The target, the IscU protein from Phytoplasma: MLEINKLYRDLIIKHYQEPQNWGLSQDPDFINITNKNVSCGDSISLQIKILNSKLIDIKYETQACAICCASASLMSINFKNIEISKILEKINHFLAMINNQMYDETQLDKELLLFKHFINFPGRVTCISLPWKSLQELIKTHNKKSY

The starting design, a 69-residue minibinder: MSEELREALRRLLEAGGGDLREYIRALREFERAAEAQGAEEDPEVRYWLELGREFRELFEELAELARRR

Folding the sequences together gives this model.
């Protein structure tokens, strides 16, 4: 039986109230994506800088429910100075976790595992996923254009 | 758990992605059905009751914070 972990409440509230890396930059070295979830109207504009195959900076702005906002903030602090191929692997594990599929826990920071409580709420899985899918898409599109 | 309880649970989980009033209503319906059937101590039913109440508290707090922004 899944044990209810009340620490996830504090984490979500903290990242909603004090979002990390929020605020789009005017720096032209950022690559950009804007995505919307048409089902609920959540949206994100996401920017990253890639240098030497590493994500060196990330910025975003959301118009979304509090849980999506917290998800974006938590995502944004997990990937600075990480190789983009490793980021894609970690995104795959996170998305597998919240879709109740097989994943490797050791690929995800402990605080991200708290999102597994949302597996039972399909509408929340969608909004939690939006920032992570947007990052995945942005990296994959960048990789294709680099050739 | 009974078919009636499973339907009430399904409605609760579907409401969790939407409006807070709808979620609270669905949780009350699940609670009432569980009580009417004497099922509140069934481990599966108890798990979903606890989960539903914990998320109600989260959604209520998030809604309050959103009104302040």
């Amino acid at each position: 039986m899944l044990e209810i972990n009340k620490l996830y409440r504090d984490l979500i509230i903290k990242h909603y109230q004090e979002p990390q890396n929020w605020g789009l930059s005017q720096d032209p070295d950022f690559i950009n994506i804007t995505n919307k979830n048409v089902s609920c109207g959540d949206s994100i504009s996401l920017q990253i800088k890639i240098l030497n195959s590493k994500l060196i900076d990330i910025k975003y702005e959301t118009q979304a429910c509090a849980i999506c906002c917290a998800s974006a903030s938590l995502m944004s602090i997990n990937f600075k100075n990480i190789e983009i191929s490793k980021i894609l692997e970690k995104i795959n594990h996170f998305l597998a976790m919240i879709n109740n599929q097989m994943y490797d826990e050791t690929q995800l920071d402990k605080e991200l595992l708290l999102f597994k409580h949302f597996i039972n709420f399909p509408g929340r899985v969608t909004c939690i996923s939006l920032p992570w899918k947007s990052l995945q898409e942005l990296i994959k599109t960048h990789n294709k254009k680099s050739y | 758990m009974s078919e009636e309880l499973r339907e009430a649970l399904r409605r609760l989980l579907e409401a969790g992605g939407g409006d807070l009033r709808e979620y609270i209503r669905a949780l009350r319906e699940f609670e009432r059905a569980a009580e009417a059937q004497g099922a509140e101590e069934d481990p599966e039913v108890r798990y979903w009751l606890e989960l539903g109440r914990e998320f109600r508290e989260l959604f209520e707090e998030l809604a309050e914070l959103a009104r302040r922004r």

The site takes in the target's N-terminal tail, the helix bearing R9, I12, I13, Y16 and Q17, the pair A66 and I67, and the stretch from H117 to R124. The binder lays helix 3 across this surface, while its helix 1 reaches target F121 and R124.

All structures and changes in binding described here come from computer prediction, not from laboratory measurement. Each round makes its swaps in the binder that is the running best, beginning with the starting design.

Round 1. What do G16A and L65A do to predicted affinity?

Result: Predicted affinity is lower, and both swaps are dropped. Binder G16, in helix 1, has a backbone hydrogen bond with target R124, and L65, in helix 3, rests against target I13, Y16 and Q17. The variant cannot be placed reliably. Alanine may crowd the first spot or underfill the second.

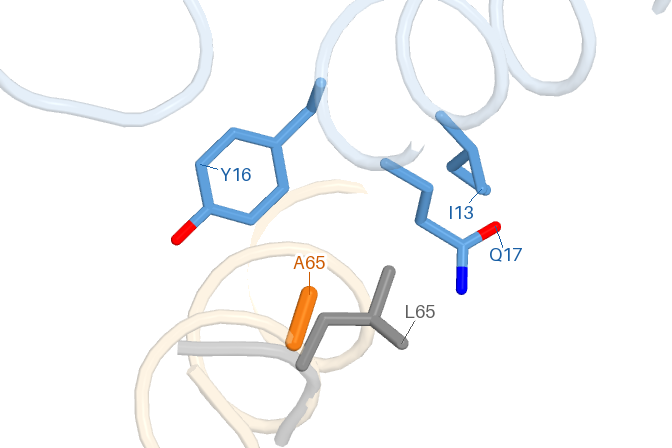
L65A laid onto the earlier pose near target I13, Y16 and Q17, with the old side chain gray, the new one orange and target residues blue. Only one of the repeated predictions is pictured each time, with dashes for its possible hydrogen bonds; the discussion ignores those that don't recur across predictions.

Round 2. How does the design fare with G16W and E57D?

Result: It is expected to be a much weaker binder and is set aside, with no dependable pose to inspect. Tryptophan may be too bulky where glycine approaches target R124. In helix 3, the shorter aspartate may also struggle to keep E57's salt bridge with target R9.

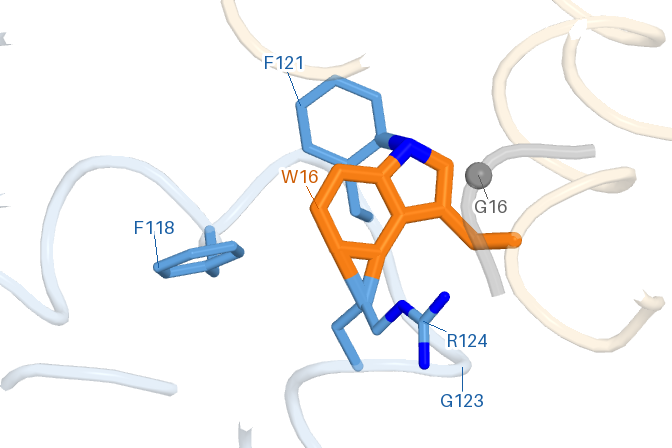
G16W beside target F118, F121, G123 and R124.

Round 3. What follows from L51I and R69E?

Result: Predicted affinity is about the same, so the starting design stays. In helix 3, L51 only grazes target N120, whereas isoleucine meets target I4. At the binder's tip, glutamate gives up R69's hydrogen bonds and most of its packing with target Y16. Binder L13 gains contact with target N120, so gains and losses may cancel.

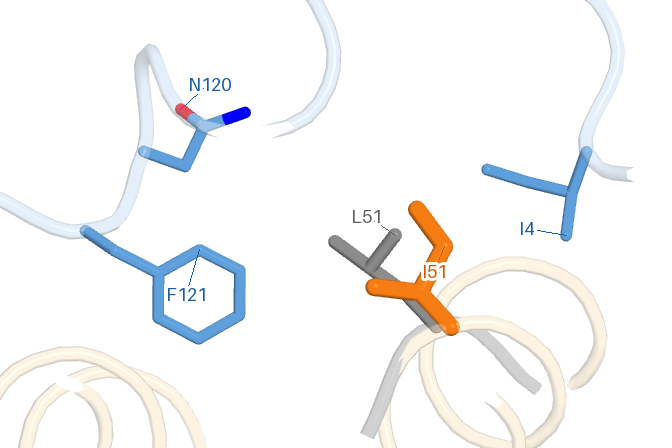
L51I among target I4, N120 and F121.

Round 4. What happens with two valines, E54V and R69V?

Result: The variant is expected to be a weaker binder and is discarded. E54, in helix 3, lies against target I4, and binder R69 hydrogen-bonds to target Y16. The new pose is uncertain. Since replacing R69 is tolerated in round 3, suspicion leans toward position 54, where a branched, nonpolar valine may suit the helix poorly.

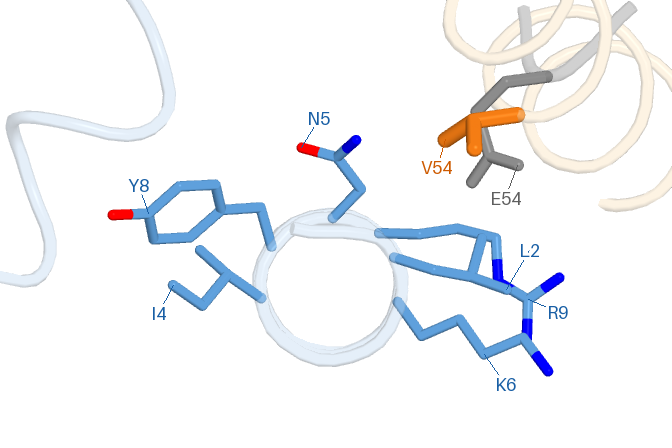
E54V near target L2, I4, N5 and R9.

Round 5. How do A39V and L51Y change the prediction?

Result: Predicted affinity is much higher, and this becomes the running best. Where leucine hardly reaches the target, Y51 packs against target N120 and F121 and hydrogen-bonds to N120 and the backbone of H117. Binder Y23 also meets target F121, while F55 loses target H117. Loop position 39 has no lasting contact before or after, so tyrosine, with its broad ring and polar tip, is the likelier cause, though it is not tested alone.

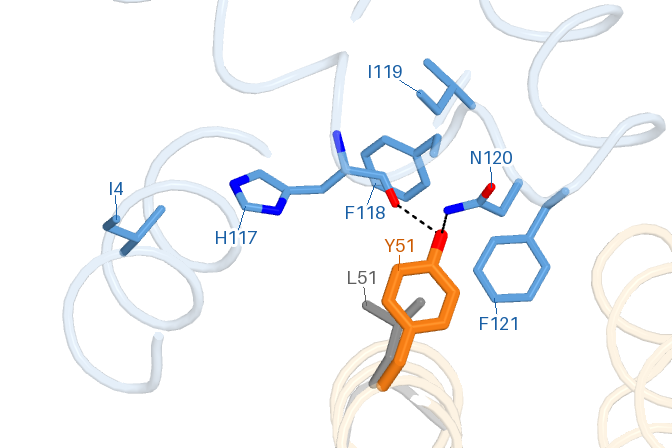
L51Y with target I4 and H117 through F121.

Round 6. What comes of F55Y and L62Y, both in helix 3?

Result: A much weaker binder is expected, and neither swap is kept. Y55 retains packing with target F118 and F121 and adds a hydrogen bond to target R124. Y62 retains target I12, A66 and I67 and adds I13. However, binder Y23 loses target F121, L58 loses target F118, and E57's salt bridge breaks. The added bulk may nudge the helix out of place.

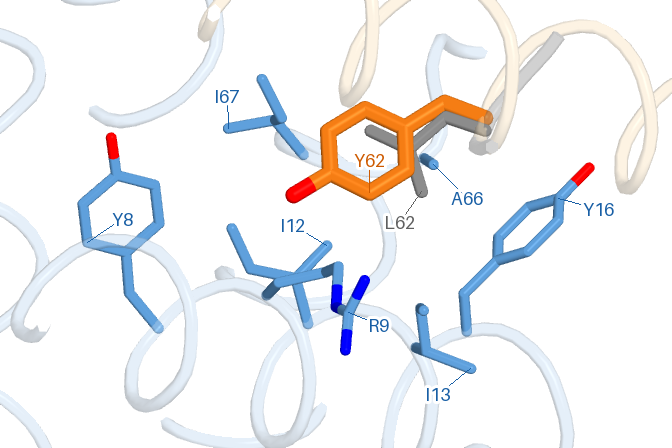
L62Y facing target I12, I13, A66 and I67.

Round 7. What is the effect of L58G with L65F?

Result: Predicted affinity is far lower, so the running best stands. Binder L58, in helix 3, sits against target Y8, R9 and F118. Glycine removes that side chain and tends to loosen helices, while phenylalanine at 65 may crowd target I13, Y16 and Q17. No trustworthy pose emerges to check either idea.

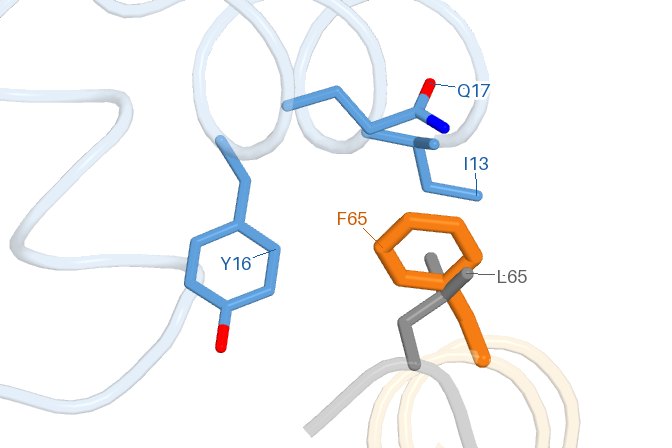
L65F next to target I13, Y16 and Q17.

Round 8. Where do E7R, E54S and F55M leave the design?

Result: Predicted affinity is essentially unchanged, and the swaps are not adopted. Position 7, in helix 1, has no steady contact either way. In the running best, E54 touches target L2 and N5 and hydrogen-bonds to N5; serine keeps that bond. M55 holds target F121 and trades target F118 for H117. Binder F59 gains target F121, perhaps offsetting the loss of Y51's bond to target N120 and L58's contact with target Y8.

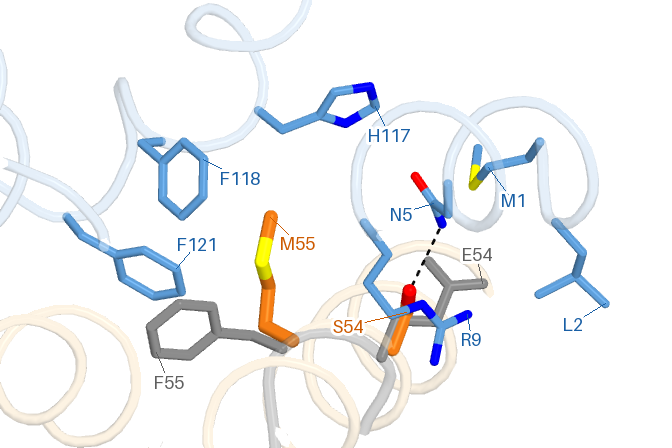
F55M and E54S near target L2, N5, H117, F118 and F121.

Round 9. How do G17D, F55Y and L65V perform together?

Result: This is expected to be a weaker binder and is left behind. In helix 1, G17 only brushes target G123 and R124, whereas aspartate bonds to their backbones and touches target F121. Y55 again bonds to target R124, and V65 keeps leucine's partners. Packing shifts elsewhere, with binder Y23 losing target F121 and L62 exchanging target I12 for I13. The contacts do not clearly explain the decline.

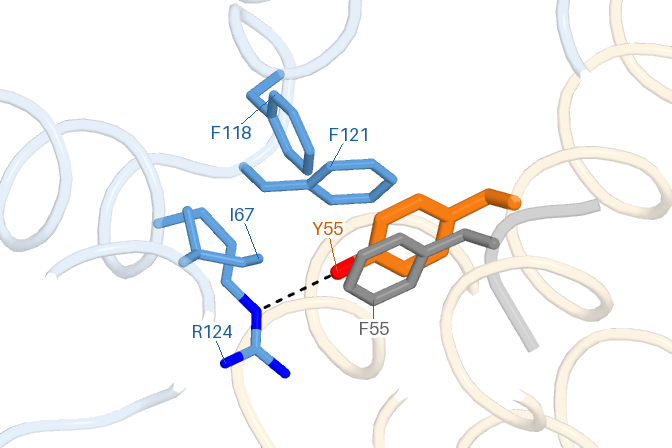
F55Y amid target I67, F118, F121 and R124.

Round 10. What is predicted for F55G and L58K?

Result: Affinity is predicted to be much lower, and the pair is rejected. Glycine removes the ring that meets target F118 and F121, while lysine puts a positive charge where leucine touches target Y8, R9 and F118. The pose is unreliable, but lost hydrophobic packing is a plausible cause.

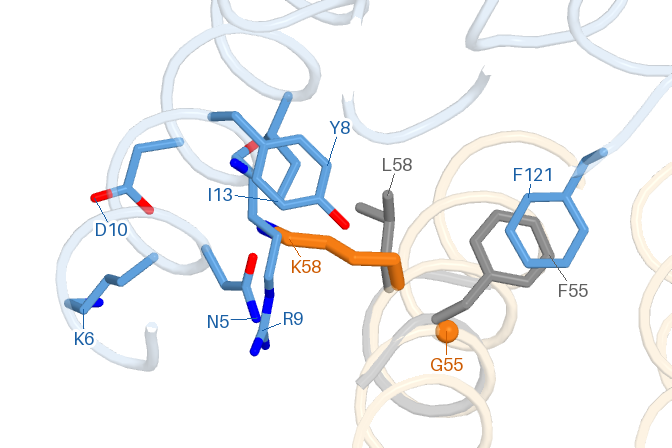
L58K and F55G laid onto the earlier pose, near target Y8, R9 and F121.

Round 11. What about F55Y, E57D and R69Q?

Result: Predicted affinity holds about level, and the running best is unchanged. Y55 adds its bond to target R124, D57 loses the salt bridge to target R9, and Q69 lets go of target Y16. Neither lost contact appears essential. Tyrosine at 55 also seems tolerable, which points toward its companion swaps in rounds 6 and 9.

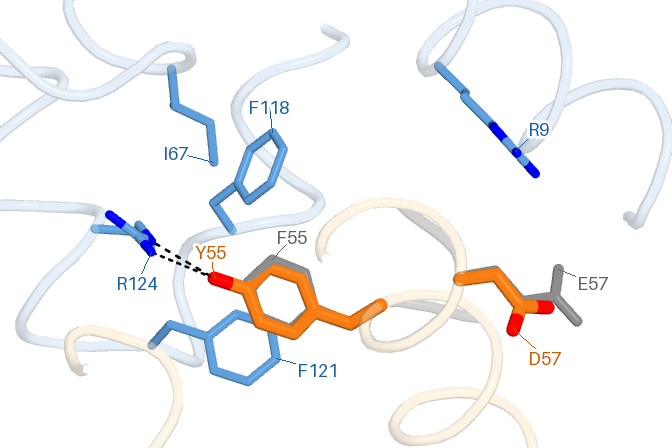
F55Y and E57D with target R9, F118, F121 and R124.

Round 12. How does the binder respond to Y23W and L58E?

Result: It is expected to be a far weaker binder, so both swaps go. Its placement is too uncertain to read new contacts. Tryptophan in helix 2 may fit poorly where Y23 meets target F121. Glutamate at 58, despite nearby target R9, may be costly to bury against target Y8 and F118.

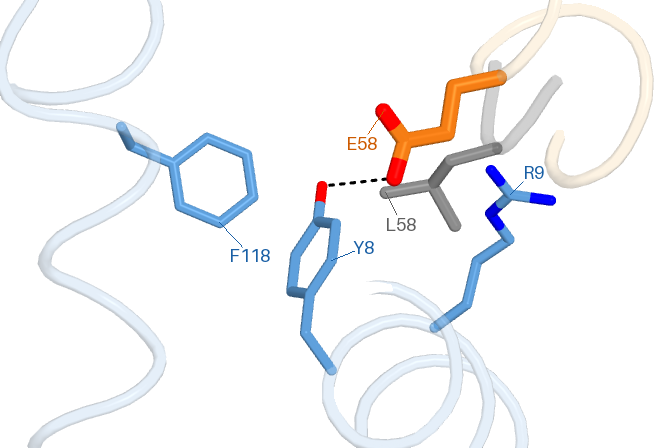
L58E beside target Y8, R9 and F118.

Round 13. What do L13G, F55W and L62K bring?

Result: They bring much lower predicted affinity and are not kept. Glycine removes helix 1's leucine from target F121, tryptophan enlarges the ring beside target F118 and F121, and lysine carries charge toward nonpolar target I12, A66 and I67. Any could be responsible, and there is no credible pose to help separate them.

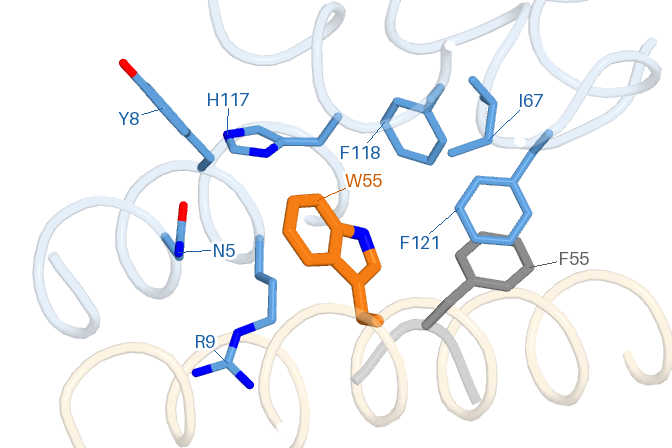
F55W near target Y8, H117, F118 and F121.

Round 14. What is the outcome of G16D and W48N?

Result: Predicted affinity is far lower, and the running best remains. D16 replaces glycine's bond to target R124 with one to the backbone of target G123, and presses against target F121 and G123. In helix 3, N48 loses tryptophan's contact with target N120. Binder L13 and L58 also lose target F121 and F118 respectively. Although new contacts appear elsewhere, they apparently do not replace this packing.

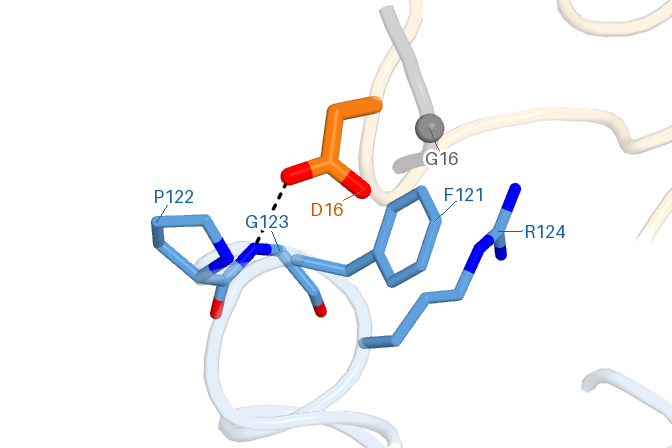
G16D alongside target F121, P122, G123 and R124.

Round 15. What happens when E22D, E50D and E54S shorten three glutamates?

Result: The design is expected to be a stronger binder and becomes the running best. Position 22, in helix 2, still has no stable contact. S54 hydrogen-bonds to the backbone of target I4 in place of glutamate's bond to target N5. Binder Y47 moves from target M1 to L2, and F55 gains target I4 and H117. Serine may let the target's tail settle better, though it brings no net gain with other partners in round 8. The improvement comes despite D50 sitting near the like-charged target E3 and Y51 losing its bond to target N120.

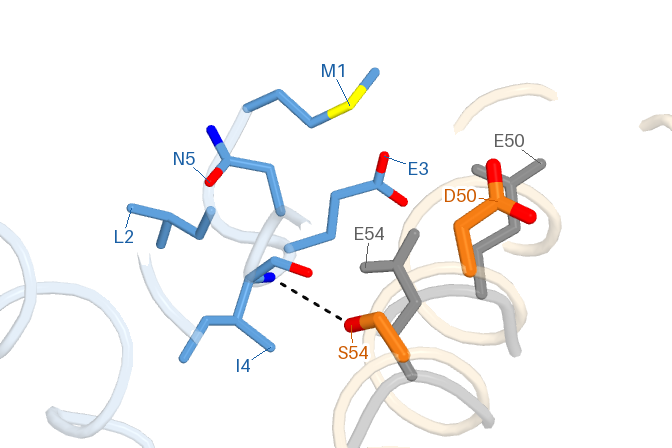
E54S and E50D by target M1 through N5.

Round 16. How do two isoleucines, Y51I and L58I, fare?

Result: Predicted affinity is much lower, and neither is retained. I51 touches target M1 and F121, but lacks tyrosine's packing with target L2 and N120 and its bond to the target's H117 backbone. I58 meets target Y8 instead of R9 and F118. This fits an important role for Y51, though leucine's shape at 58 may matter too.

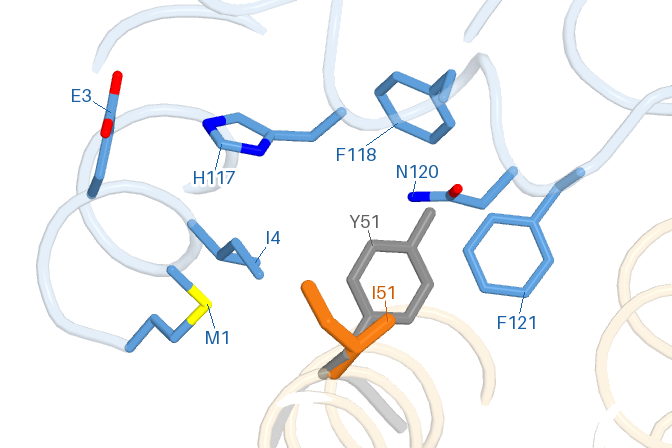
Y51I among target M1, H117, N120 and F121.

Round 17. What do E14V and L65I do?

Result: The variant is expected to bind about equally well and is not carried forward. Position 14, in helix 1, makes no persistent contact with either side chain. I65 covers target I13, Y16 and Q17 as leucine does, suggesting that a similar hydrophobic side chain suffices.

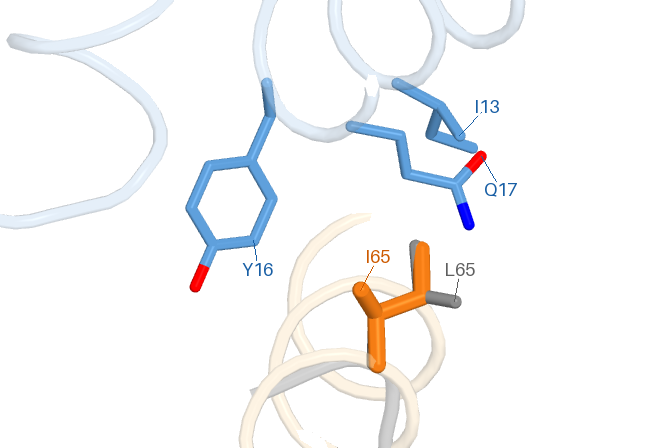
L65I against target I13, Y16 and Q17.

Round 18. Where do D19P and E61R take the prediction?

Result: Predicted affinity is higher, and both swaps enter the running best. Loop position 19 has no steady contact before or after, and R61 lies against target I13 as glutamate does. Binder E57 gains packing with target R9 and L58 with target I12, while Y47 loses target L2. Proline may stiffen the loop, or arginine may suit nearby target D10, but the contacts establish neither.

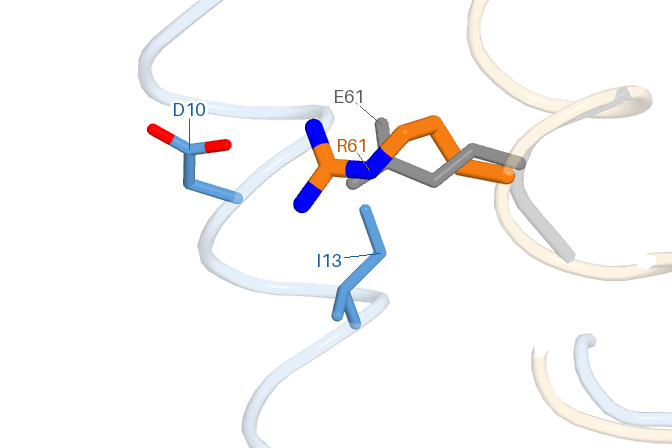
E61R near target D10 and I13.

The overall best is the design from round 18: MSEELREALRRLLEAGGGPLRDYIRALREFERAAEAQGVEEDPEVRYWLDYGRSFRELFERLAELARRR

It carries D19P, E22D, A39V, E50D, L51Y, E54S and E61R. Its interface is modelled with confidence, and it is expected to be a much stronger binder than the start.

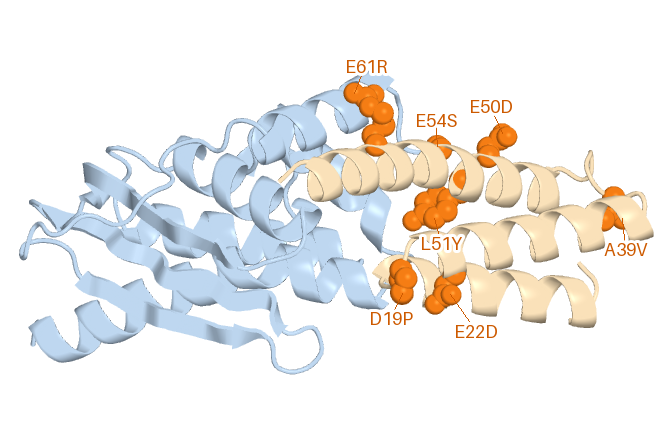
The final complex, with the target pale blue, the binder pale orange and side chains that differ from the start as orange spheres.

For this target, the predictions favor a hydrophobic stripe along binder helix 3. Tyrosine at 51 is best supported, reaching target N120, F121 and the H117 backbone. Phenylalanine at 55 covers target F118 and F121, with tyrosine or methionine tolerated in some combinations. Leucine suits 58, against target R9, I12 and F118, and 62, against target I12, A66 and I67. Leucine or isoleucine suits 65, beside target I13, Y16 and Q17.

Around that stripe, the predictions favor keeping binder L13 and W48 by target N120 and glycine at 16 by target R124. A small polar serine at 54, proline at 19 and arginine at 61 accompany gains, while positions 57 and 69 seem more forgiving. They disfavor charge at 58 or 62, glycine in place of packing side chains, larger residues at 16, and aromatic rings at 62 or 65. Because swaps always come in groups, each preference is an inference, but added hydrogen bonds repeatedly fail to raise predicted affinity when existing packing is disturbed.